# A nanobody against 5-formyltetrahydrofolate cyclo-ligase

The target is 5-formyltetrahydrofolate cyclo-ligase, an enzyme of folate metabolism, from Halanaerobiaceae. The site is a lysine-rich helical face near its N-terminus, together with nearby loops.

Target sequence: MIDKKKLREKYLAKRSSLTAGQVKKASDKIAAKFLDIVDRIAAERIMLYYSFRNEVITHDIIDKLLVQNKEVFLPYTVVAEKELQISRINDIKEDLIEGVYGVMEPRKKENQSIKDLDIVVVPGMVFTKKGYRLGYGGGYYDRFLSRLSEITRTIGFVFDSFLLNELTLEEHDLPVEMIITEKNIIDFRGDDY

Starting nanobody: EVQLVESGGGLVQPGGSLRLSCAASGRTSRVTAMGWFRQAPGQEREFVALILLKKDFEDYSDSAKGRFTISRDNAKNTVYLQMNSLKPEDTGVYFCAAFELTKYQKSYWGQGTQVTVSS

Predicted structure:
Amino acid sequence: MIDKKKLREKYLAKRSSLTAGQVKKASDKIAAKFLDIVDRIAAERIMLYYSFRNEVITHDIIDKLLVQNKEVFLPYTVVAEKELQISRINDIKEDLIEGVYGVMEPRKKENQSIKDLDIVVVPGMVFTKKGYRLGYGGGYYDRFLSRLSEITRTIGFVFDSFLLNELTLEEHDLPVEMIITEKNIIDFRGDDY
Amino acid sequence: EVQLVESGGGLVQPGGSLRLSCAASGRTSRVTAMGWFRQAPGQEREFVALILLKKDFEDYSDSAKGRFTISRDNAKNTVYLQMNSLKPEDTGVYFCAAFELTKYQKSYWGQGTQVTVSS
């Protein structure tokens, strides 16, 4: 079994090697699939991460959702509480502020309710074909996922080449319910969409 | 801040071998991983092999497993790619890359060395 720290470094290097064109091309395909799902399930309250470096790009998705008058929420870390909280944003330019290492977060830290979210988009370095992820450590998203209402659809974005068969699981690891890659959608609930 | 110079490319027949070298210089103390990537004409650059410099760990693409070996000589700040049982599909420009994975995730790239596998 590969140590998770070695695995994080491996995939971070591989992701850092992607060109801007490769990231953009794959992200556009993921975005198109995701926006179709948003329309089909009539989602209104959507949490997404704001992409950083060579993550699957979410910026255009966020813009399009705001133009469609969806309620868009972005996360921020509360270190003292070891949790993610969310704030609604209405304008990327005015409502975001640069945090640690250039990671953007909501300017206003409103700690809004997560109970009525229709969709939560979860970042990850890699995902398994069973919906588990290797994140950046700290367990923030696993704790966040455990607090969600059962009606909330959880979706992971990942590049297809970063989709693995399995990972070593820990006691509190929680899977997402759907994965979108540039090539496929994998839905673990079996629901039509 | 980090300069990478590849060497060892060339023309070889199918089934042959080549050894690529990548010499790193400059501010290398922050580099935590090095690897090899290749690009065939008209295709996107693809992963070949990776080595973690402060851990005992190497990884390979599916096409490289069993045929290629990545290694490092710490004294020379040099990383090698031994390529055996070469196939025409291995033809391309091979780039050495170095990564700082602990902060702003910087990458450094060499100019590339041509490998041509042809009868």

Numbering is sequential along each chain. The target's helical residues at the site include Lys6, Glu9, Lys10, Leu12, Ala13, Lys14, Ser16, Ser17 and Gln22, while loops supply Ile2, Arg53 and Tyr101.

Nothing here is measured in a lab: every structure and outcome is a computer prediction. Each round mutates the baseline, meaning the best nanobody so far, and is compared with it.

## CDR2, CDR3 and the helical face

Round 1. What do D59E in CDR2 and S107T in CDR3 do?

Result: Predicted affinity falls sharply. The binder's Asp59 forms salt bridges with target Lys10 and Lys14, while its Ser107 only grazes target Ser16. The variant cannot be placed reliably. Glutamate keeps the charge but reaches farther, which may spoil the pairing with the lysines.

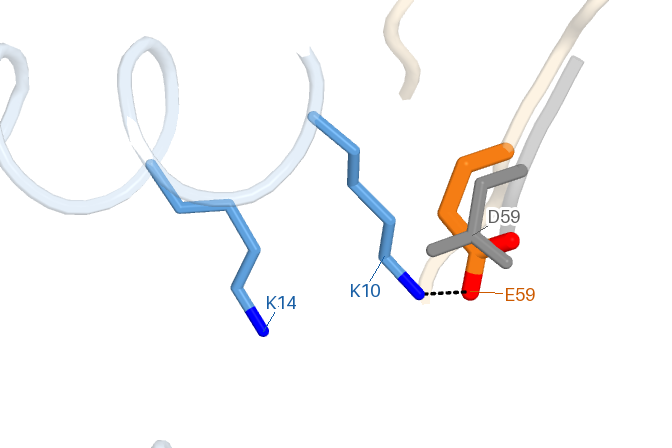
D59E beside target Lys10 and Lys14, with the old side chain gray, the new one orange and target residues blue. Throughout, dashed lines are the polar contacts of just the one model drawn; the text counts only contacts that most of the models share.

Round 2. How does the binder respond to F57M in CDR2 and F99D in CDR3?

Result: It is predicted to bind far worse, with no dependable pose. The binder's Phe57 rests against target Ile2, Lys6 and Lys10, and its Phe99 covers target Ala13 and Ser16. Both rings are lost, and aspartate probably suits that small, uncharged patch poorly.

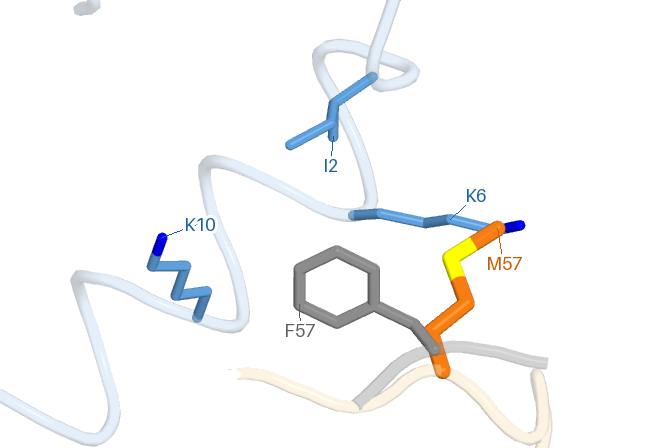
F57M laid onto the earlier pose, with target Ile2, Lys6 and Lys10.

## CDR3 and the neighboring loops

Round 3. What happens with K103P and S107T, both in CDR3?

Result: The pair is predicted to boost binding and becomes the baseline. The binder's Lys103 has no lasting contact, whereas Pro103 lies against target Tyr101, and Thr107 hydrogen-bonds to the backbone of target Ser16. The binder's Lys55 also gains packing with target Glu9, and its Gln105 with target Phe52. Proline pairs well with aromatic rings and may stiffen the loop, though neither mutation can be credited alone. Threonine's presence here points to D59E as the likelier problem in round 1.

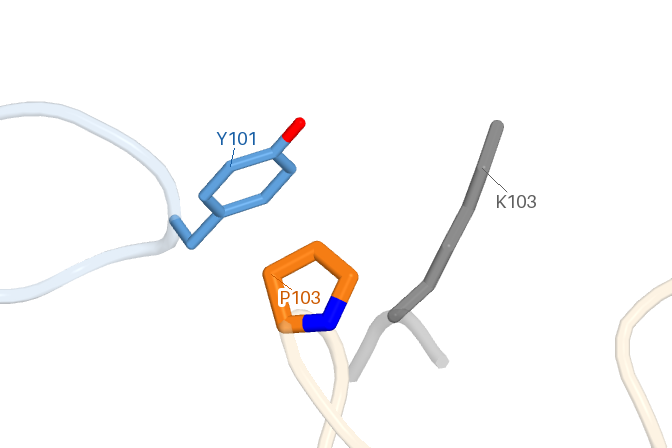
K103P beside target Tyr101.

Round 4. Where do D56E in CDR2 and P103Q in CDR3 lead?

Result: The calculation strongly disfavors them. The binder's Glu56 keeps the backbone hydrogen bond to target Lys6, and its Gln103 still touches target Tyr101, but the packing just gained by binder Lys55 and Gln105 disappears. These modest changes hardly explain so large a drop; losing proline's rigidity may contribute.

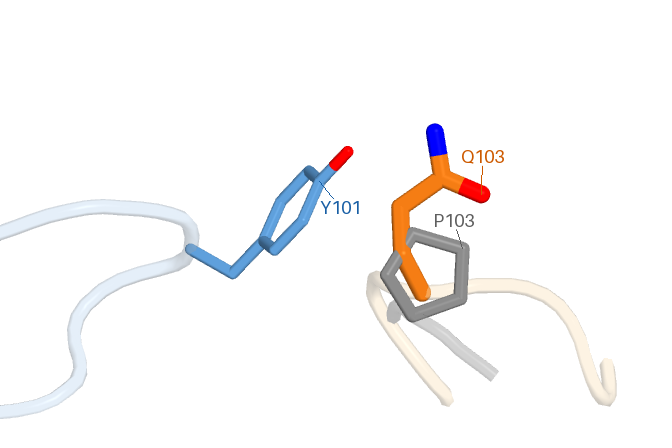
P103Q beside target Tyr101.

## The middle of the helix and its N-terminal end

Round 5. What follows from L50Q in CDR2 and F99L in CDR3?

Result: They are predicted to be very harmful, leaving the pose uncertain. In the baseline, binder Leu50 touches target Lys10 and Ala13, and binder Phe99 spans target Ala13, Ser16 and Ser17. A polar amide and a smaller side chain may cover this surface less well.

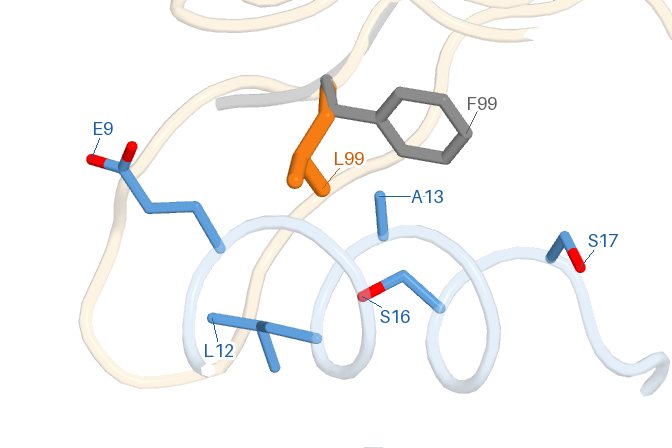
F99L laid onto the earlier pose, with target Glu9, Leu12, Ala13, Ser16 and Ser17.

Round 6. How do L52I and F57A fare together in CDR2?

Result: Predicted affinity falls steeply. Unlike leucine, the binder's Ile52 reaches target Glu9 but not Lys6, while its Ala57 keeps target Lys6 but loses Ile2 and Lys10. Binder Lys55 switches its salt bridge from target Glu9 to Asp3, and binder Asp56 loses its backbone hydrogen bond. Thinner packing probably loosens CDR2.

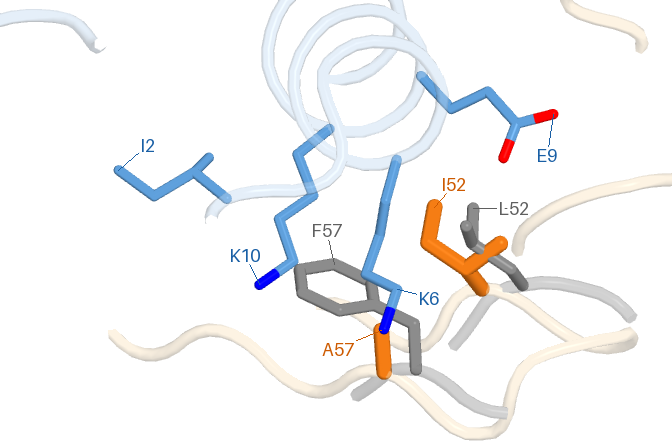
F57A and L52I, with target Ile2, Lys6, Glu9 and Lys10.

Round 7. What is the effect of A33V in CDR1 and K55Y in CDR2?

Result: The variant is predicted to bind better, and both mutations join the baseline. The binder's Val33 reaches target Glu9 and Ala13, where alanine has no stable contact. Its Tyr55 stays against target Lys6 but gives up the salt bridge to Glu9.

Nearby, binder Leu50 moves from target Lys10 and Ala13 to Lys14, and binder Leu52 picks up target Lys10. Binder Gln105 gains a hydrogen bond to target Ser16, while binder Asp56 loses its own to target Lys6. Filling a gap and removing a positive charge near the target's lysines may outweigh the lost bonds.

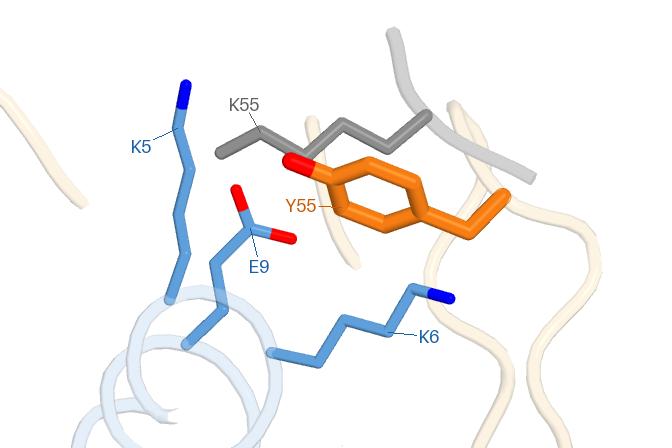
K55Y, with target Lys5, Lys6 and Glu9.

Round 8. What comes of L50D in CDR2 and F99V in CDR3?

Result: They are predicted to diminish binding greatly, and no clear pose emerges. The binder's Leu50 now leans on target Lys14, so aspartate could in principle supply a complementary charge. However, it sacrifices nonpolar surface, and valine is probably too short to match Phe99's reach across target Ala13, Ser16 and Ser17.

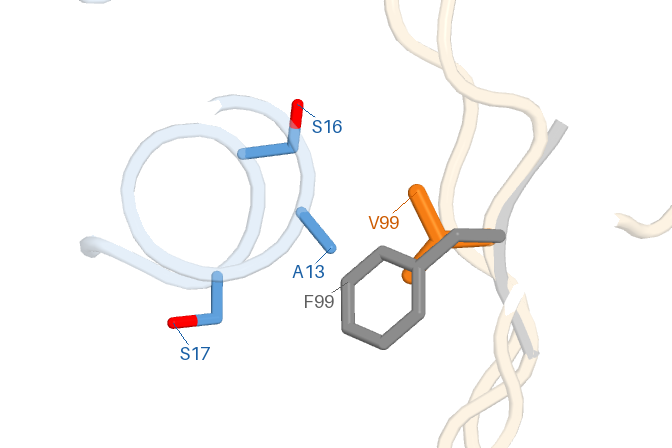
F99V laid onto the earlier pose, with target Ala13, Ser16 and Ser17.

## Along the lysine-rich face

Round 9. What do L52R and D59Q do in CDR2?

Result: This pair is heavily disfavored by the calculation, and its placement is unreliable. The binder's Leu52 nestles among target Lys6, Glu9 and Lys10, where arginine's charge may be repelled. Glutamine at binder position 59 also removes the charge that pairs with target Lys10 and Lys14.

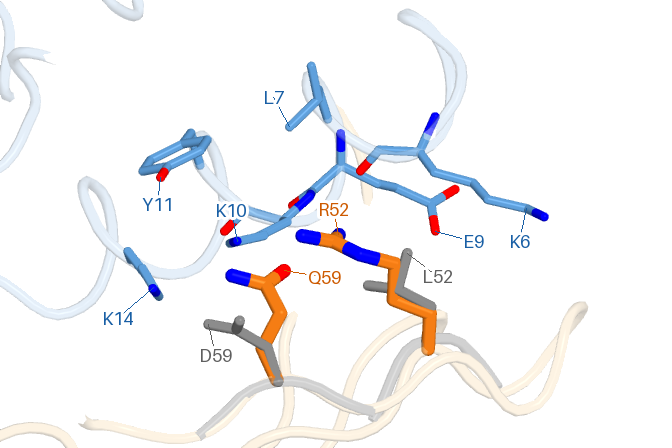
L52R and D59Q laid onto the earlier pose, with target Lys6, Leu7, Glu9, Lys10, Tyr11 and Lys14.

Round 10. How does the interface take V33Y in CDR1 and L52Y in CDR2?

Result: The nanobody is predicted to bind much worse and finds no convincing pose. Its Val33 and Leu52 both touch target Glu9, so two bulky rings may crowd the same stretch of helix.

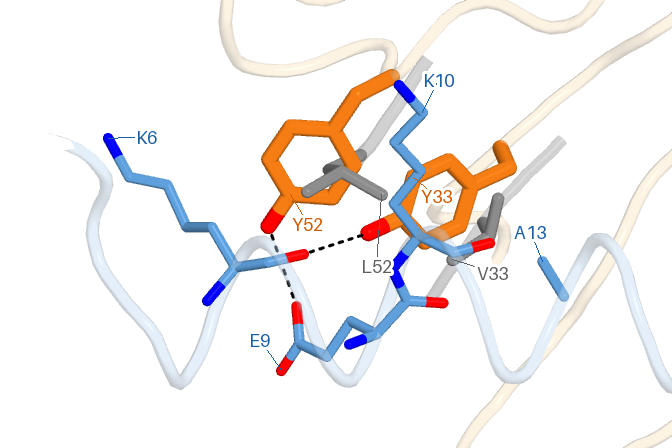
L52Y and V33Y, with target Lys6, Glu9, Lys10 and Ala13.

## Around the target's alanine and serines

Round 11. What about L50N in CDR2 with F99R in CDR3?

Result: Predicted affinity falls a long way, with no settled pose. Asparagine offers less nonpolar surface to target Lys14. Arginine replaces the ring over target Ala13, Ser16 and Ser17, none of which can balance its charge. Either change could be responsible.

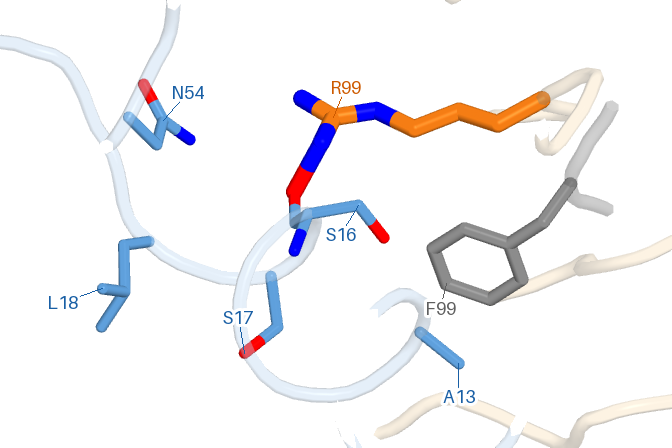
F99R, with target Ala13, Ser16, Ser17, Leu18 and Asn54.

Round 12. What happens when CDR3 takes F99I and L101M?

Result: The mutations are predicted to be highly harmful. The binder's Ile99 keeps target Ala13 but loses Ser16 and Ser17, and its Met101 keeps target Leu12 and Ala13 but loses Glu9. Binder Leu52 also parts from target Lys10, and binder Gln105 from target Arg53. Both replacements are hydrophobic, which suggests that shape matters too.

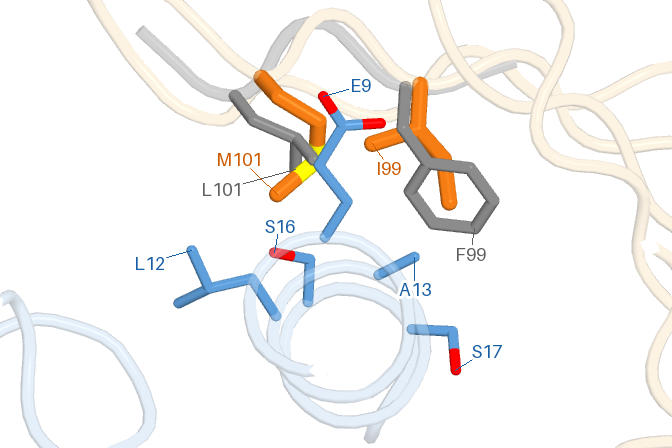
L101M and F99I, with target Glu9, Leu12, Ala13, Ser16 and Ser17.

Round 13. How do F99R and Q105M fare in CDR3?

Result: They are predicted to diminish binding severely, and the pose is unresolved. The binder's Gln105 touches target Leu12 and Arg53 and hydrogen-bonds to Ser16, a bond methionine is poorly equipped to make. Arginine again displaces binder Phe99, so the two effects cannot be separated.

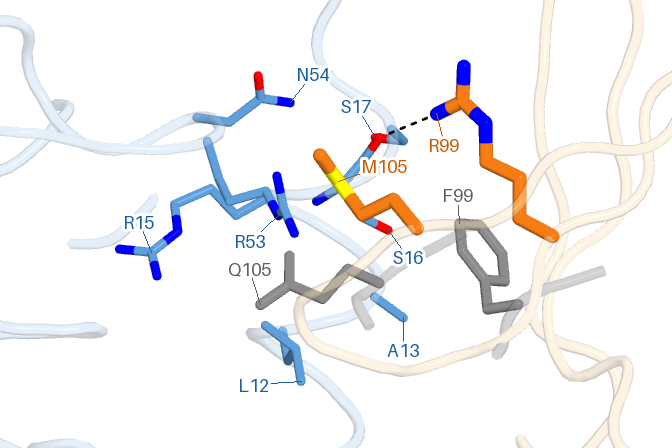
F99R and Q105M, with target Leu12, Ala13, Arg15, Ser16, Ser17, Arg53 and Asn54.

## The target's lysines and the CDR3 edge

Round 14. What do D59N in CDR2 and T107R in CDR3 bring?

Result: The variant is predicted to bind worse, and its pose shifts. The binder's Asn59 loses the lysine salt bridges and only brushes target Ala13, Lys14 and Ser17. Its Arg107 gives up the bond to target Ser16 and sits against the like-charged target Arg53. New packing, including binder Thr32 against target Glu9, apparently cannot compensate, and framework Phe37 and Glu44 lose target Ser17 and Gln22, respectively.

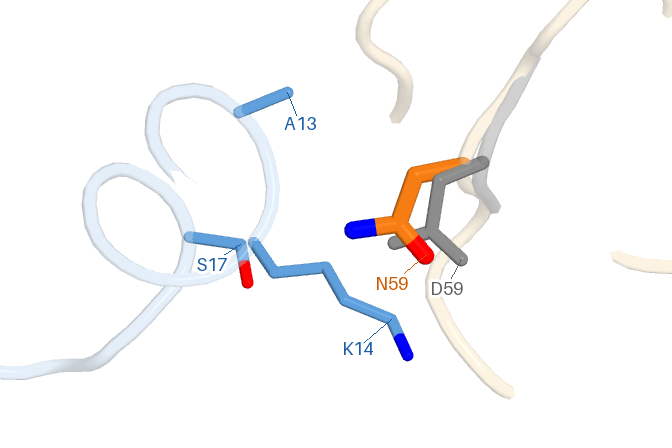
D59N with the old binder laid onto the new pose, beside target Ala13, Lys14 and Ser17.

Round 15. What follows from D59N in CDR2 with P103T in CDR3?

Result: The calculation disfavors this pair by a wide margin and gives no trustworthy pose. Asparagine resembles aspartate in size but offers no charge to target Lys10 and Lys14. Threonine also replaces the proline that meets target Tyr101, possibly loosening CDR3.

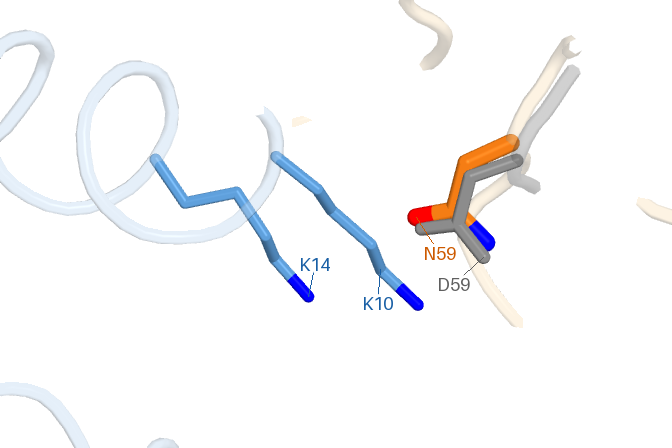
D59N beside target Lys10 and Lys14.

## What this target wants

The best design comes from round 7 and carries A33V, K55Y, K103P and S107T. It is predicted to bind far better than the start, with moderate confidence in the modelled interface.

Final nanobody: EVQLVESGGGLVQPGGSLRLSCAASGRTSRVTVMGWFRQAPGQEREFVALILLKYDFEDYSDSAKGRFTISRDNAKNTVYLQMNSLKPEDTGVYFCAAFELTPYQKTYWGQGTQVTVSS

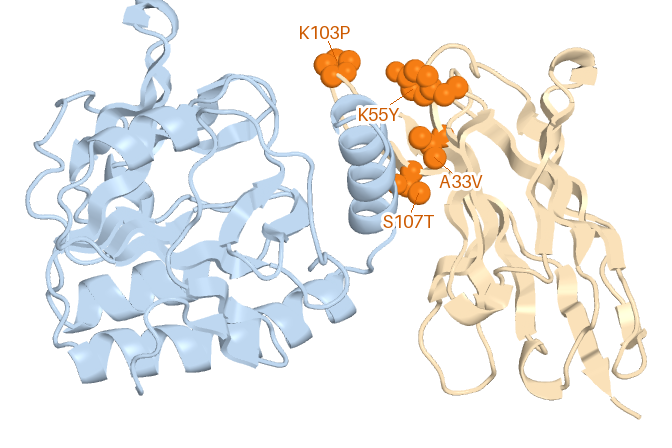
The final complex, with the target pale blue, the binder pale orange and side chains that differ from the start as orange spheres.

Because mutations come in pairs, preferences at single positions are inferences. The predictions favor a fitted nonpolar cover for the target helix. On the binder, that means a broad ring at Phe99 over target Ala13, Ser16 and Ser17, compact Val33, leucines at 50, 52 and 101, and aromatics at 55 and 57 near target Lys6 and Ile2.

Around this cover, they favor a short acid at binder position 59 for target Lys10 and Lys14, proline at 103 against target Tyr101, and hydrogen bonds from binder Gln105 and Thr107 to target Ser16.

The predictions argue against replacing the binder's Phe99, lengthening or neutralizing its Asp59, making position 50 polar, crowding positions 33 and 52, or placing arginine near the target's positive charges.